# Shaping a nanobody against a cofactor biosynthesis protein

The target is a dinitrogenase iron-molybdenum cofactor biosynthesis protein from Coriobacteriia. Its site consists mostly of loops, with some helical residues, and the binder is a 124-residue nanobody.

Target sequence: MKVAIPSETGEGLTSIRSGHFGHTPWFTLVTIEDGQVTGVESVKNVDHDEVGCGGVIEFAHNLGIDAMICAGMGQPPFMRFTQYGVDIYLEQETPMVGDVVNKFIAGDCTRMVLENACSHHH

Starting nanobody: QVQLVESGGGLVQPGGSLRLSCAASGFTFIIYAMNWVRQPPGKGLEWVSGIRSTGGETTYADSVEGRFTIIRDNDKKMVYLQMTSLKTEDTAVYYCAREIDESYDQGIEPLSVEGQGTQVTVSS

Modelled complex:
């Protein structure tokens, strides 16, 4: 599976994470197979001021990712990623890309779900 | 609990200098871009400056470029605004803010003011 991590630097697993995905200068792409990292690539993001949040979502989807690990995400971008089949995982404490990838492999990142959507309708 | 505590404001004459401080706690500081915003008397919030988490890239509003410098210290979880050549138009309450989750209405407007701010008054 391929996972994107919004990143402030382009140094692969030693990159510092970004707190949000839209204005992040980089995405770190990590390929995971059988619980092992098998590939790492740093990709420069598009300019959010020129393409908007929707343009960043399209760009990230076109990287061919299965998931993204974020510190946070609003409901509108989450719904767009869900429509693209991209799962969103939340993790707010780990500053380094490699360390958060290890948490993800261990199953220690919370999968984002549409909060209370079913319970509001019963 | 996310806390941002601003300090260092005061009364200063035109042409003077001040350094504002922002102490951050309750979150992983290094992963967030940080900003200064201000509220002039009787007006809404105005973006002043931003700095990326690594400190390598800074941005400024046209009205303050060349006069203000944003700095961060990731070890101490501090953000500073060094202000020089102050003008009466710089009179405002200054707030430190972090960038939060993006939405389709992205930009600086979604920034939440989290602290009480610090008053800067530039007056003869």
């Amino acid at each position: 599976m391929k996972v994107a991590i919004p990143s402030e630097t382009g140094e692969g697993l030693t990159s510092i994470r970004s707190g949000h995905f839209g204005h992040t200068p980089w995405f770190t792409l990590v390929t995971i197979e059988d619980g092992q990292v098998t590939g790492v690539e740093s990709v420069k993001n598009v300019d959010h001021d020129e393409v908007g949040c929707g343009g960043v979502i399209e760009f990230a989807h076109n990287l061919g990712i299965d998931a993204m690990i974020c510190a946070g995400m609003g409901q509108p971008p989450f719904m767009r990623f869900t429509q693209y089949g991209v799962d969103i995982y939340l993790e707010q404490e780990t500053p380094m890309v490699g360390d958060v990838v290890n948490k993800f492999i261990a199953g220690d990142c919370t999968r984002m779900v549409l909060e209370n959507a079913c319970s509001h309708h019963h | 609990q996310v806390q941002l505590v601003e300090s260092g404001g005061g009364l200063v004459q035109p042409g003077g200098s001040l350094r504002l401080s922002c102490a951050a706690s309750g979150f992983t500081f290094i992963i967030y871009a940080m900003n200064w915003v201000r509220q002039p008397p009787g007006k809404g919030l105005e973006w002043v400056s931003g700095i990326r988490s690594t400190g390598g890239e800074t941005t400024y509003a046209d009205s303050v470029e060349g006069r203000f410098t944003i700095i961060r210290d990731n070890d101490k979880k501090m953000v500073y605004l060094q202000m020089t050549s102050l003008k009466t138009e710089d009179t405002a309450v200054y707030y430190c803010a972090r960038e939060i989750d993006e939405s389709y209405d992205q930009g600086i407007e979604p920034l939440s003011v989290e602290g009480q701010g610090t008053q800067v008054t530039v007056s003869s």

Numbering runs sequentially along each chain, without an antibody scheme, and residues belong to the binder unless marked as the target's. All structures and outcomes here are computed predictions, untested by experiment. Each trial mutates the baseline, the best design so far.

## 1. Thr54→Val

Thr54 only grazes target Glu8, Thr9 and Ile16. How would binding shift with Thr54→Val?

It would probably strengthen, and this variant becomes the baseline. Valine packs against all three, likely because a methyl suits Ile16 and the neighbouring carbons better than a hydroxyl does. Asp105 also gains contact with target Pro76.

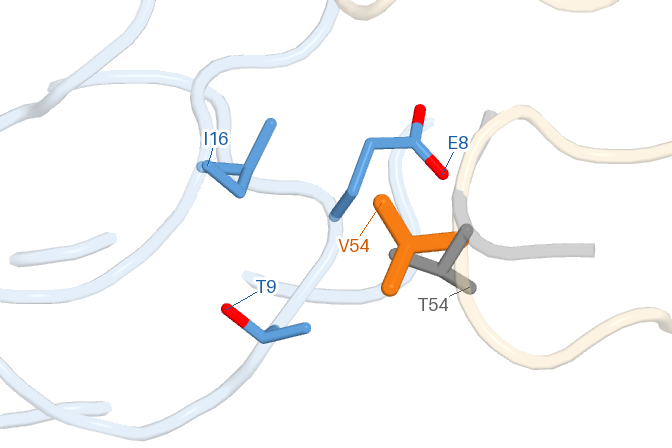
Thr54→Val is shown with the old side chain gray, the new one orange, and target Glu8, Thr9 and Ile16 blue. Dashes in these pictures mark polar contacts in a single prediction; some don't hold up in repeat predictions, and the text doesn't count them.

## 2. Thr28→Arg, Tyr104→Phe

Thr28 hydrogen-bonds to the target's Glu93 backbone, and Tyr104 to target Arg80. Would you expect Thr28→Arg with Tyr104→Phe to help engagement?

No, they should hinder it severely, so the baseline stays. No reliable pose emerges. Either lost hydroxyl, or arginine's bulk, could be responsible.

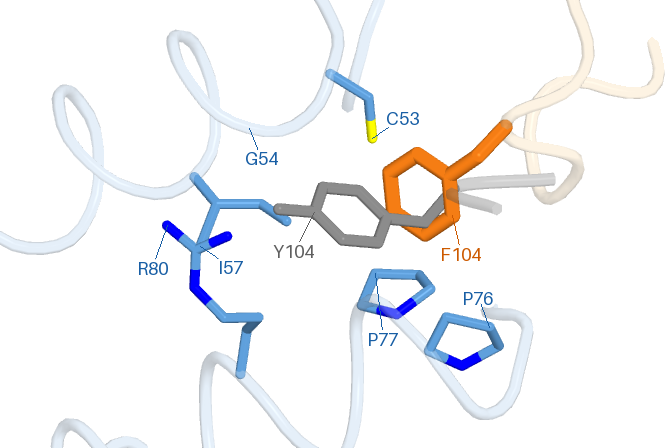
Tyr104→Phe is overlaid on the earlier pose near target Cys53, Pro76 and Arg80.

## 3. Tyr32→Glu, Arg98→Ser

Tyr32 rests on target Gly19, while Arg98 has no lasting target contact. Should I expect Tyr32→Glu with Arg98→Ser to leave binding intact, or change it?

Expect a large change for the worse, and both are dropped. The binder's placement becomes uncertain, perhaps through lost aromatic packing or altered support for its loops.

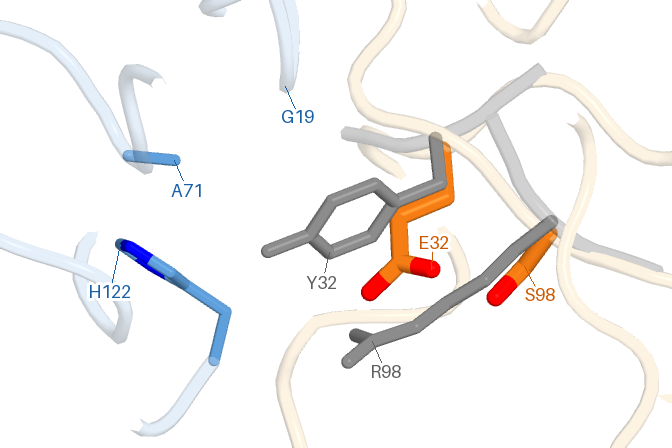
Tyr32→Glu and Arg98→Ser are overlaid on the earlier pose with target Gly19 and Ala71.

## 4. Arg52→Gly

Arg52 hydrogen-bonds to the target's His23 backbone and lies against target Pro25. How would binding shift with Arg52→Gly?

It would likely weaken greatly, so arginine stays. The model finds no dependable pose, plausibly because glycine can replace neither interaction.

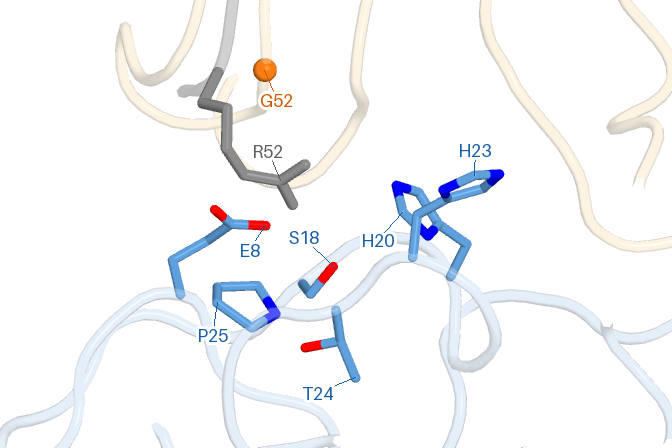
Arg52→Gly appears beside target Glu8, His23 and Pro25.

## 5. Thr28→Asn, Asp105→Phe

Thr28 touches target Glu93 and Pro95, and Asp105 meets target Pro76. Would you expect Thr28→Asn with Asp105→Phe to help?

No, they should hinder engagement badly, and neither is kept. With two mutations and no trustworthy pose, the cause remains open.

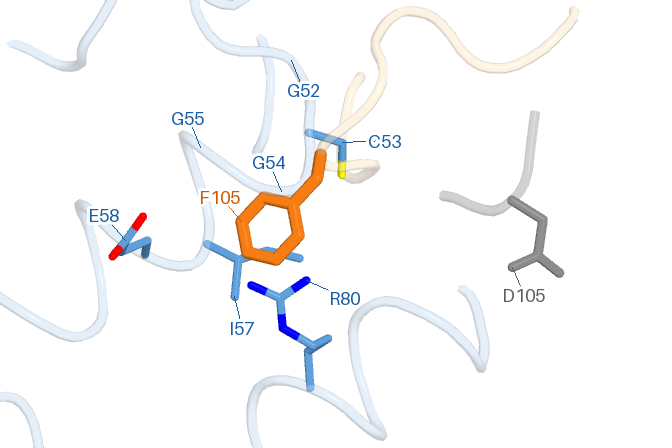
Asp105→Phe is overlaid on the earlier pose near target Cys53, Ile57 and Arg80.

## 6. Ile100→Asn, Asp101→Ala, Glu102→Tyr

Ile100 brushes target His20, Asp101 skims target Gly72 through Gly74, and Glu102 contacts target Cys53. Should I expect Ile100→Asn, Asp101→Ala and Glu102→Tyr to change binding?

Yes, expect a large change for the better, and all three enter the baseline. Ala101 nestles against target Ala71 and Gly72. Tyr102 lies on target Gly72 and Met73 and hydrogen-bonds to target Gln92. Asn100 remains peripheral, but Ser103 gains hydrogen bonds to target His20, while packing on target Pro25 and Ile57 is lost.

Shedding two negative charges may let the loop settle against this uncharged stretch, though no single mutation can take the credit.

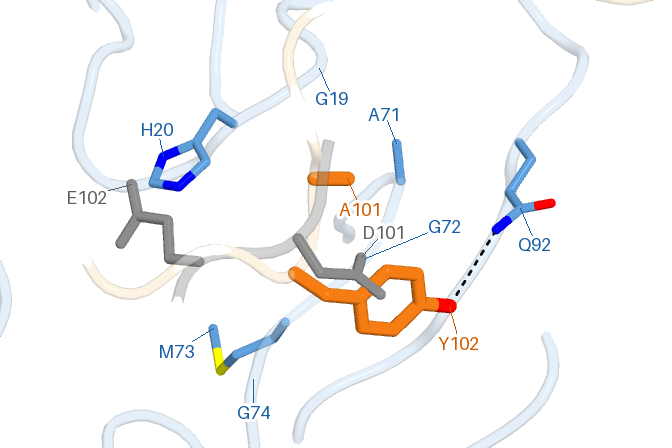
Glu102→Tyr and Asp101→Ala appear near target Ala71, Gly72, Met73 and Gln92, with the old binder overlaid on the new pose.

## 7. Arg52→Ser, Asp105→Gly

Arg52 now forms a salt bridge with target Glu8 and a hydrogen bond with target Ser18. Asp105 grazes target His23 and His48. How would binding shift with Arg52→Ser and Asp105→Gly?

It would likely weaken sharply, so the baseline holds. Ser52 makes no stable contact, Gly105 remains marginal, and Ser103 loses a hydrogen bond to target His20. Given trial 4, losing arginine is the likelier cause.

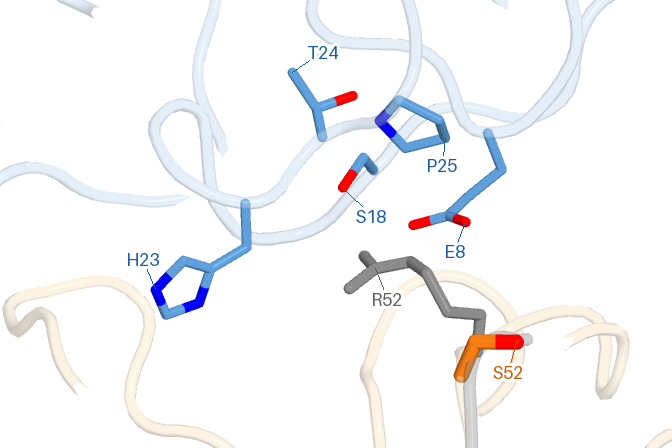
Arg52→Ser is shown with target Glu8, Ser18 and His23.

## 8. Asn100→Leu

Asn100 lightly touches target His20. Would you expect Asn100→Leu to help engagement?

No, it should hinder it, and asparagine stays. Leu100 gains a backbone hydrogen bond to target His20, but Ser103 loses its own, and packing on target Ala71 and Met73 slips. Leucine may nudge the loop out of its closer fit.

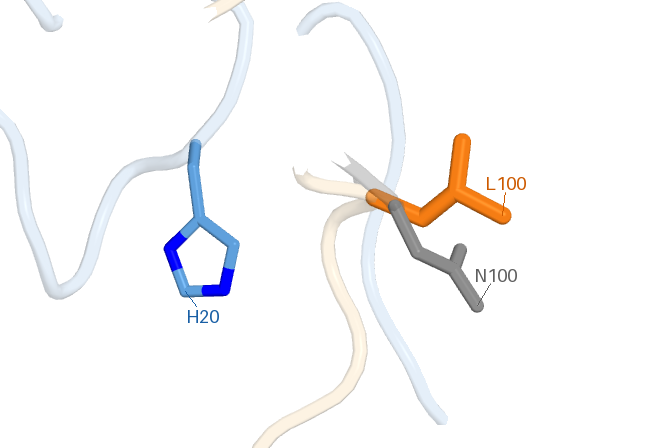
Asn100→Leu appears beside target His20.

## 9. Ile31→Gln, Arg52→Tyr, Ala101→Asn

Ile31 lies against target Arg17 and Pro95, Arg52 pairs with target Glu8, and Ala101 meets target Ala71 and Gly72. Should I expect Ile31→Gln, Arg52→Tyr and Ala101→Asn to leave binding intact?

No, expect it to become much worse, and all three are discarded. No convincing pose forms, possibly because nonpolar packing and a charge pair are disturbed together.

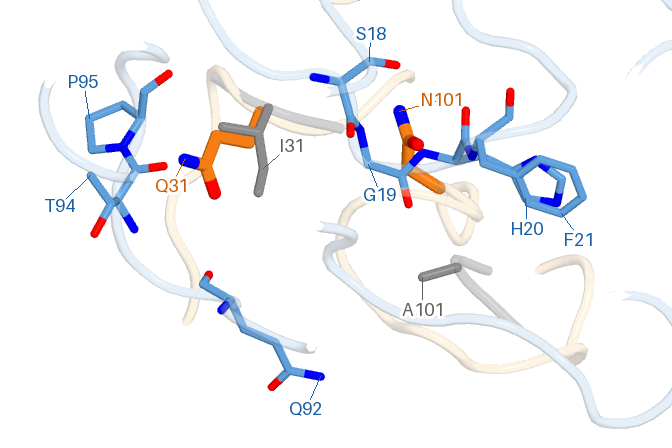
Ile31→Gln and Ala101→Asn are overlaid on the earlier pose near target Gly19, His20 and Pro95.

## 10. Arg52→Met, Asn100→Asp

Arg52 engages target Glu8 and Ser18, while Asn100 skims target His20. How would binding shift with Arg52→Met and Asn100→Asp?

It would probably weaken greatly, leaving the baseline unchanged. The pose is unresolved. Methionine is long but cannot form a salt bridge, and the added acid may also contribute.

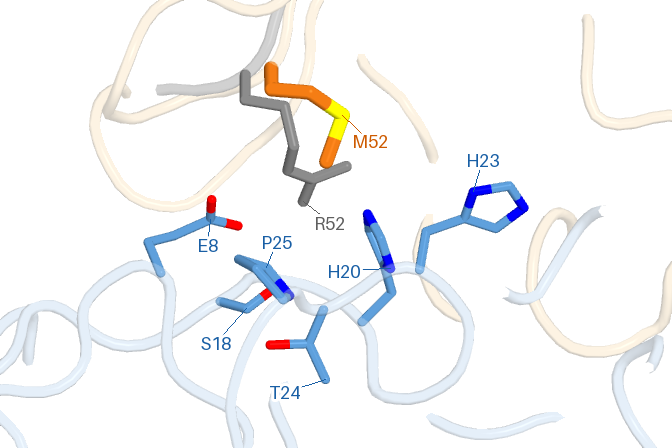
Arg52→Met is drawn with target Glu8, Ser18 and His20.

## 11. Gln106→Gly, Pro110→Gly

Neither Gln106 nor Pro110 touches the target consistently. Would you expect Gln106→Gly with Pro110→Gly to help engagement?

Yes, they should help, and both join the baseline. Gly106 merely brushes target His23 and His48, and Gly110 has no steady partner, so contacts do not explain the gain. Extra flexibility might ease loop strain.

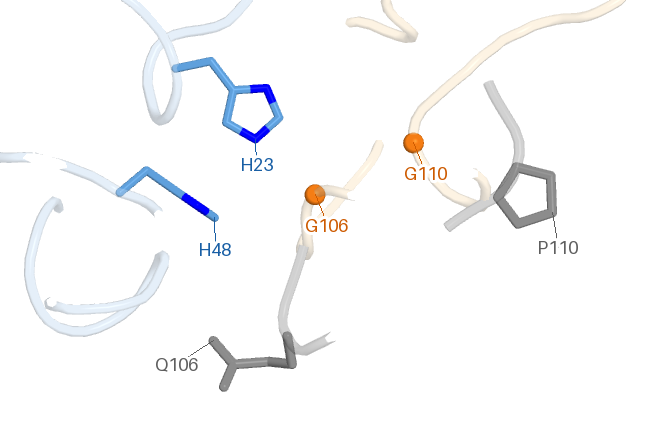
Gln106→Gly and Pro110→Gly appear with target His23 and His48, the old binder overlaid on the new pose.

## 12. Thr28→Phe, Tyr104→Asn

Thr28 hydrogen-bonds to the backbone of target Gln92 and Glu93, and Tyr104 rests on target Cys53, Pro76 and Pro77. Should I expect Thr28→Phe with Tyr104→Asn to change binding?

Yes, expect it to be far worse, and neither is retained. Phe28 packs without those hydrogen bonds, Asn104 misses target Pro76, and Ser103 loses a bond to target His20. Each loss could matter.

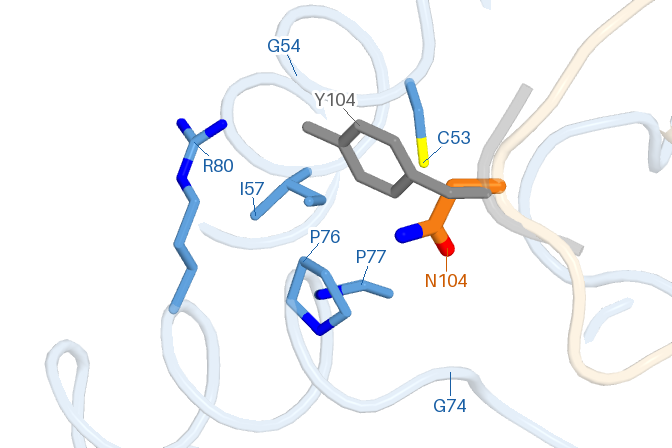
Tyr104→Asn is shown near target Cys53, Pro76 and Pro77.

## 13. Glu99→Lys, Tyr104→Phe

Glu99 touches target His20 and hydrogen-bonds to target His23, while Tyr104 covers target Cys53, Pro76 and Pro77. How would binding shift with Glu99→Lys and Tyr104→Phe?

It would likely weaken sharply, so the baseline stands. Phe104 finds new partners, including target Phe21 and His48, but Lys99 lacks glutamate's hydrogen bond and Ser103 loses one to target His20. Broader packing apparently cannot offset the disturbed polar contacts.

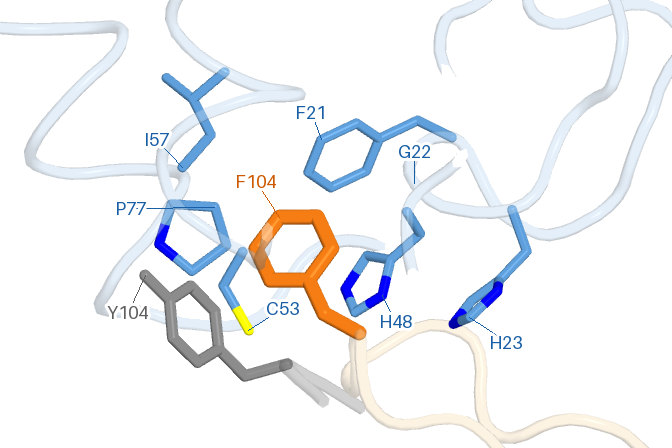
Tyr104→Phe appears among target Phe21, His48, Cys53 and Pro77.

## 14. Ser53→Lys, Ala101→Thr, Gly106→Gln

Ser53 contacts target Glu8, Ala101 meets target Ala71 and Gly72, and Gly106 grazes target His23 and His48. Would you expect Ser53→Lys, Ala101→Thr and Gly106→Gln to help?

No, they should hinder engagement severely, and none is kept. Lys53 reaches target Ile16, and Thr101 and Gln106 hydrogen-bond to target Met73 and His48, respectively. However, Val54 leaves target Ile16, and Glu99 and Ser103 lose contacts with target His20. The larger side chains may displace useful neighbours.

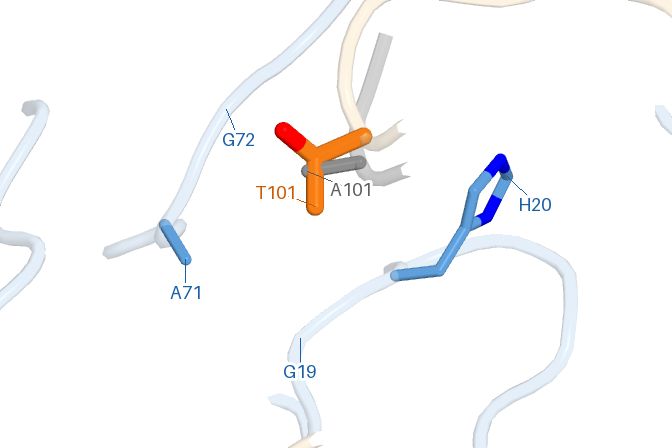
Ala101→Thr is drawn with target Gly19, Ala71 and Gly72.

## 15. Ile31→His

Ile31 packs against target Arg17 and Pro95 and shares a backbone hydrogen bond with target Gly19. Should I expect Ile31→His to leave binding intact, or change it?

Expect a large change for the worse, so isoleucine stays. No reliable pose remains, suggesting that a polar ring substitutes poorly for a branched hydrocarbon here.

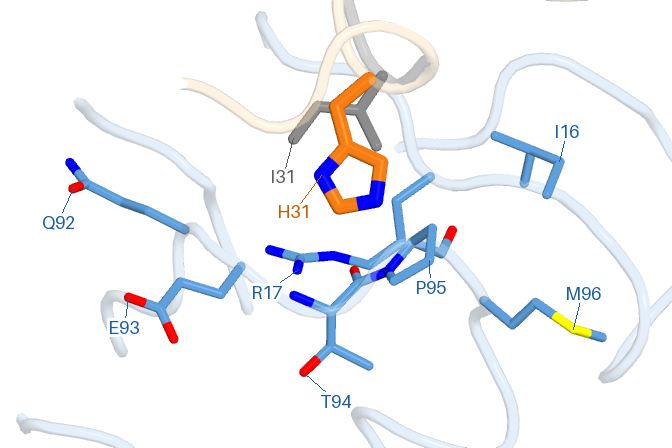
Ile31→His is overlaid on the earlier pose near target Arg17 and Pro95.

## 16. Thr28→His, Ile31→Asn, Ser53→Lys

Thr28 and Ile31 both touch target Pro95, and Ser53 touches target Glu8. How would binding shift with Thr28→His, Ile31→Asn and Ser53→Lys?

It would probably weaken greatly, and the baseline holds. The binder has no clear placement. Losing isoleucine may suffice, as in trial 15, but the effects cannot be separated.

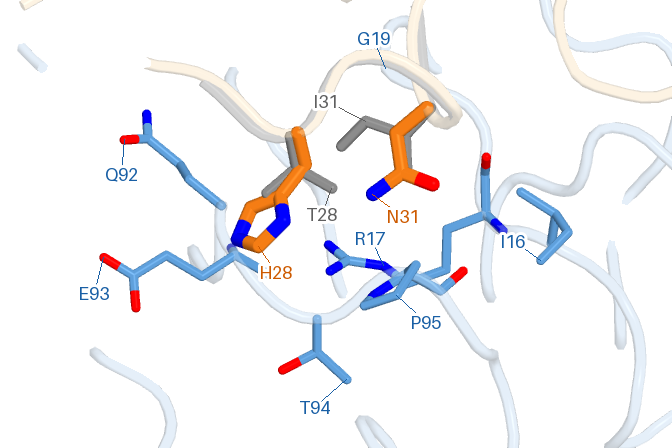
Ile31→Asn and Thr28→His are overlaid on the earlier pose near target Arg17, Glu93 and Pro95.

## 17. Thr28→Tyr, Ile31→Ser, Ala101→Gly

Thr28 bonds to target Gln92 and Glu93, Ile31 meets target Arg17 and Pro95, and Ala101 meets target Ala71 and Gly72. Would you expect Thr28→Tyr, Ile31→Ser and Ala101→Gly to help?

No, they should hinder engagement badly, and all are dropped. No dependable pose emerges, perhaps because position 28 is crowded while the others lose packing.

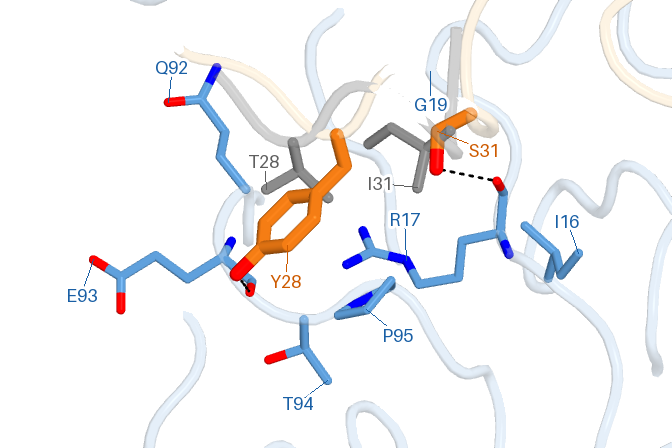
Ile31→Ser and Thr28→Tyr appear with target Arg17, Glu93 and Pro95.

## What does this target want from a binder?

The best design comes from trial 11. It carries Thr54→Val, Ile100→Asn, Asp101→Ala, Glu102→Tyr, Gln106→Gly and Pro110→Gly, has a confidently modelled interface, and is predicted to bind far better than the start.

Final nanobody: QVQLVESGGGLVQPGGSLRLSCAASGFTFIIYAMNWVRQPPGKGLEWVSGIRSVGGETTYADSVEGRFTIIRDNDKKMVYLQMTSLKTEDTAVYYCARENAYSYDGGIEGLSVEGQGTQVTVSS

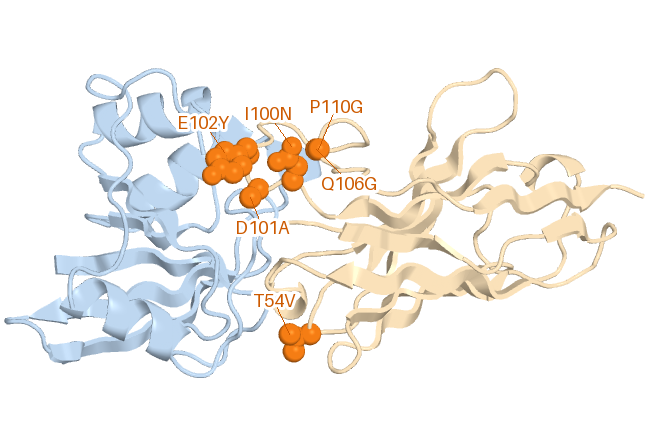
The final complex shows the target pale blue, the binder pale orange, and side chains differing from the start as orange spheres.

Single mutations give the clearest guidance. The predictions favor nonpolar Ile31 against target Arg17 and Pro95, positive Arg52 beside target Glu8, nonpolar Val54 against target Ile16, and asparagine over leucine at position 100.

Grouped mutations suggest keeping Thr28's small hydroxyl-bearing side chain, a compact Ala101, aromatic Tyr102 and Tyr104, and glycines at 106 and 110. They also favor polar Glu99 and Ser103 facing target His20 and His23.

The predictions disfavor removing Arg52, making position 31 polar, and combinations that enlarge position 28 or reverse the charge at 99. New contacts appear to be a poor trade when they cost Ser103 a hydrogen bond to target His20.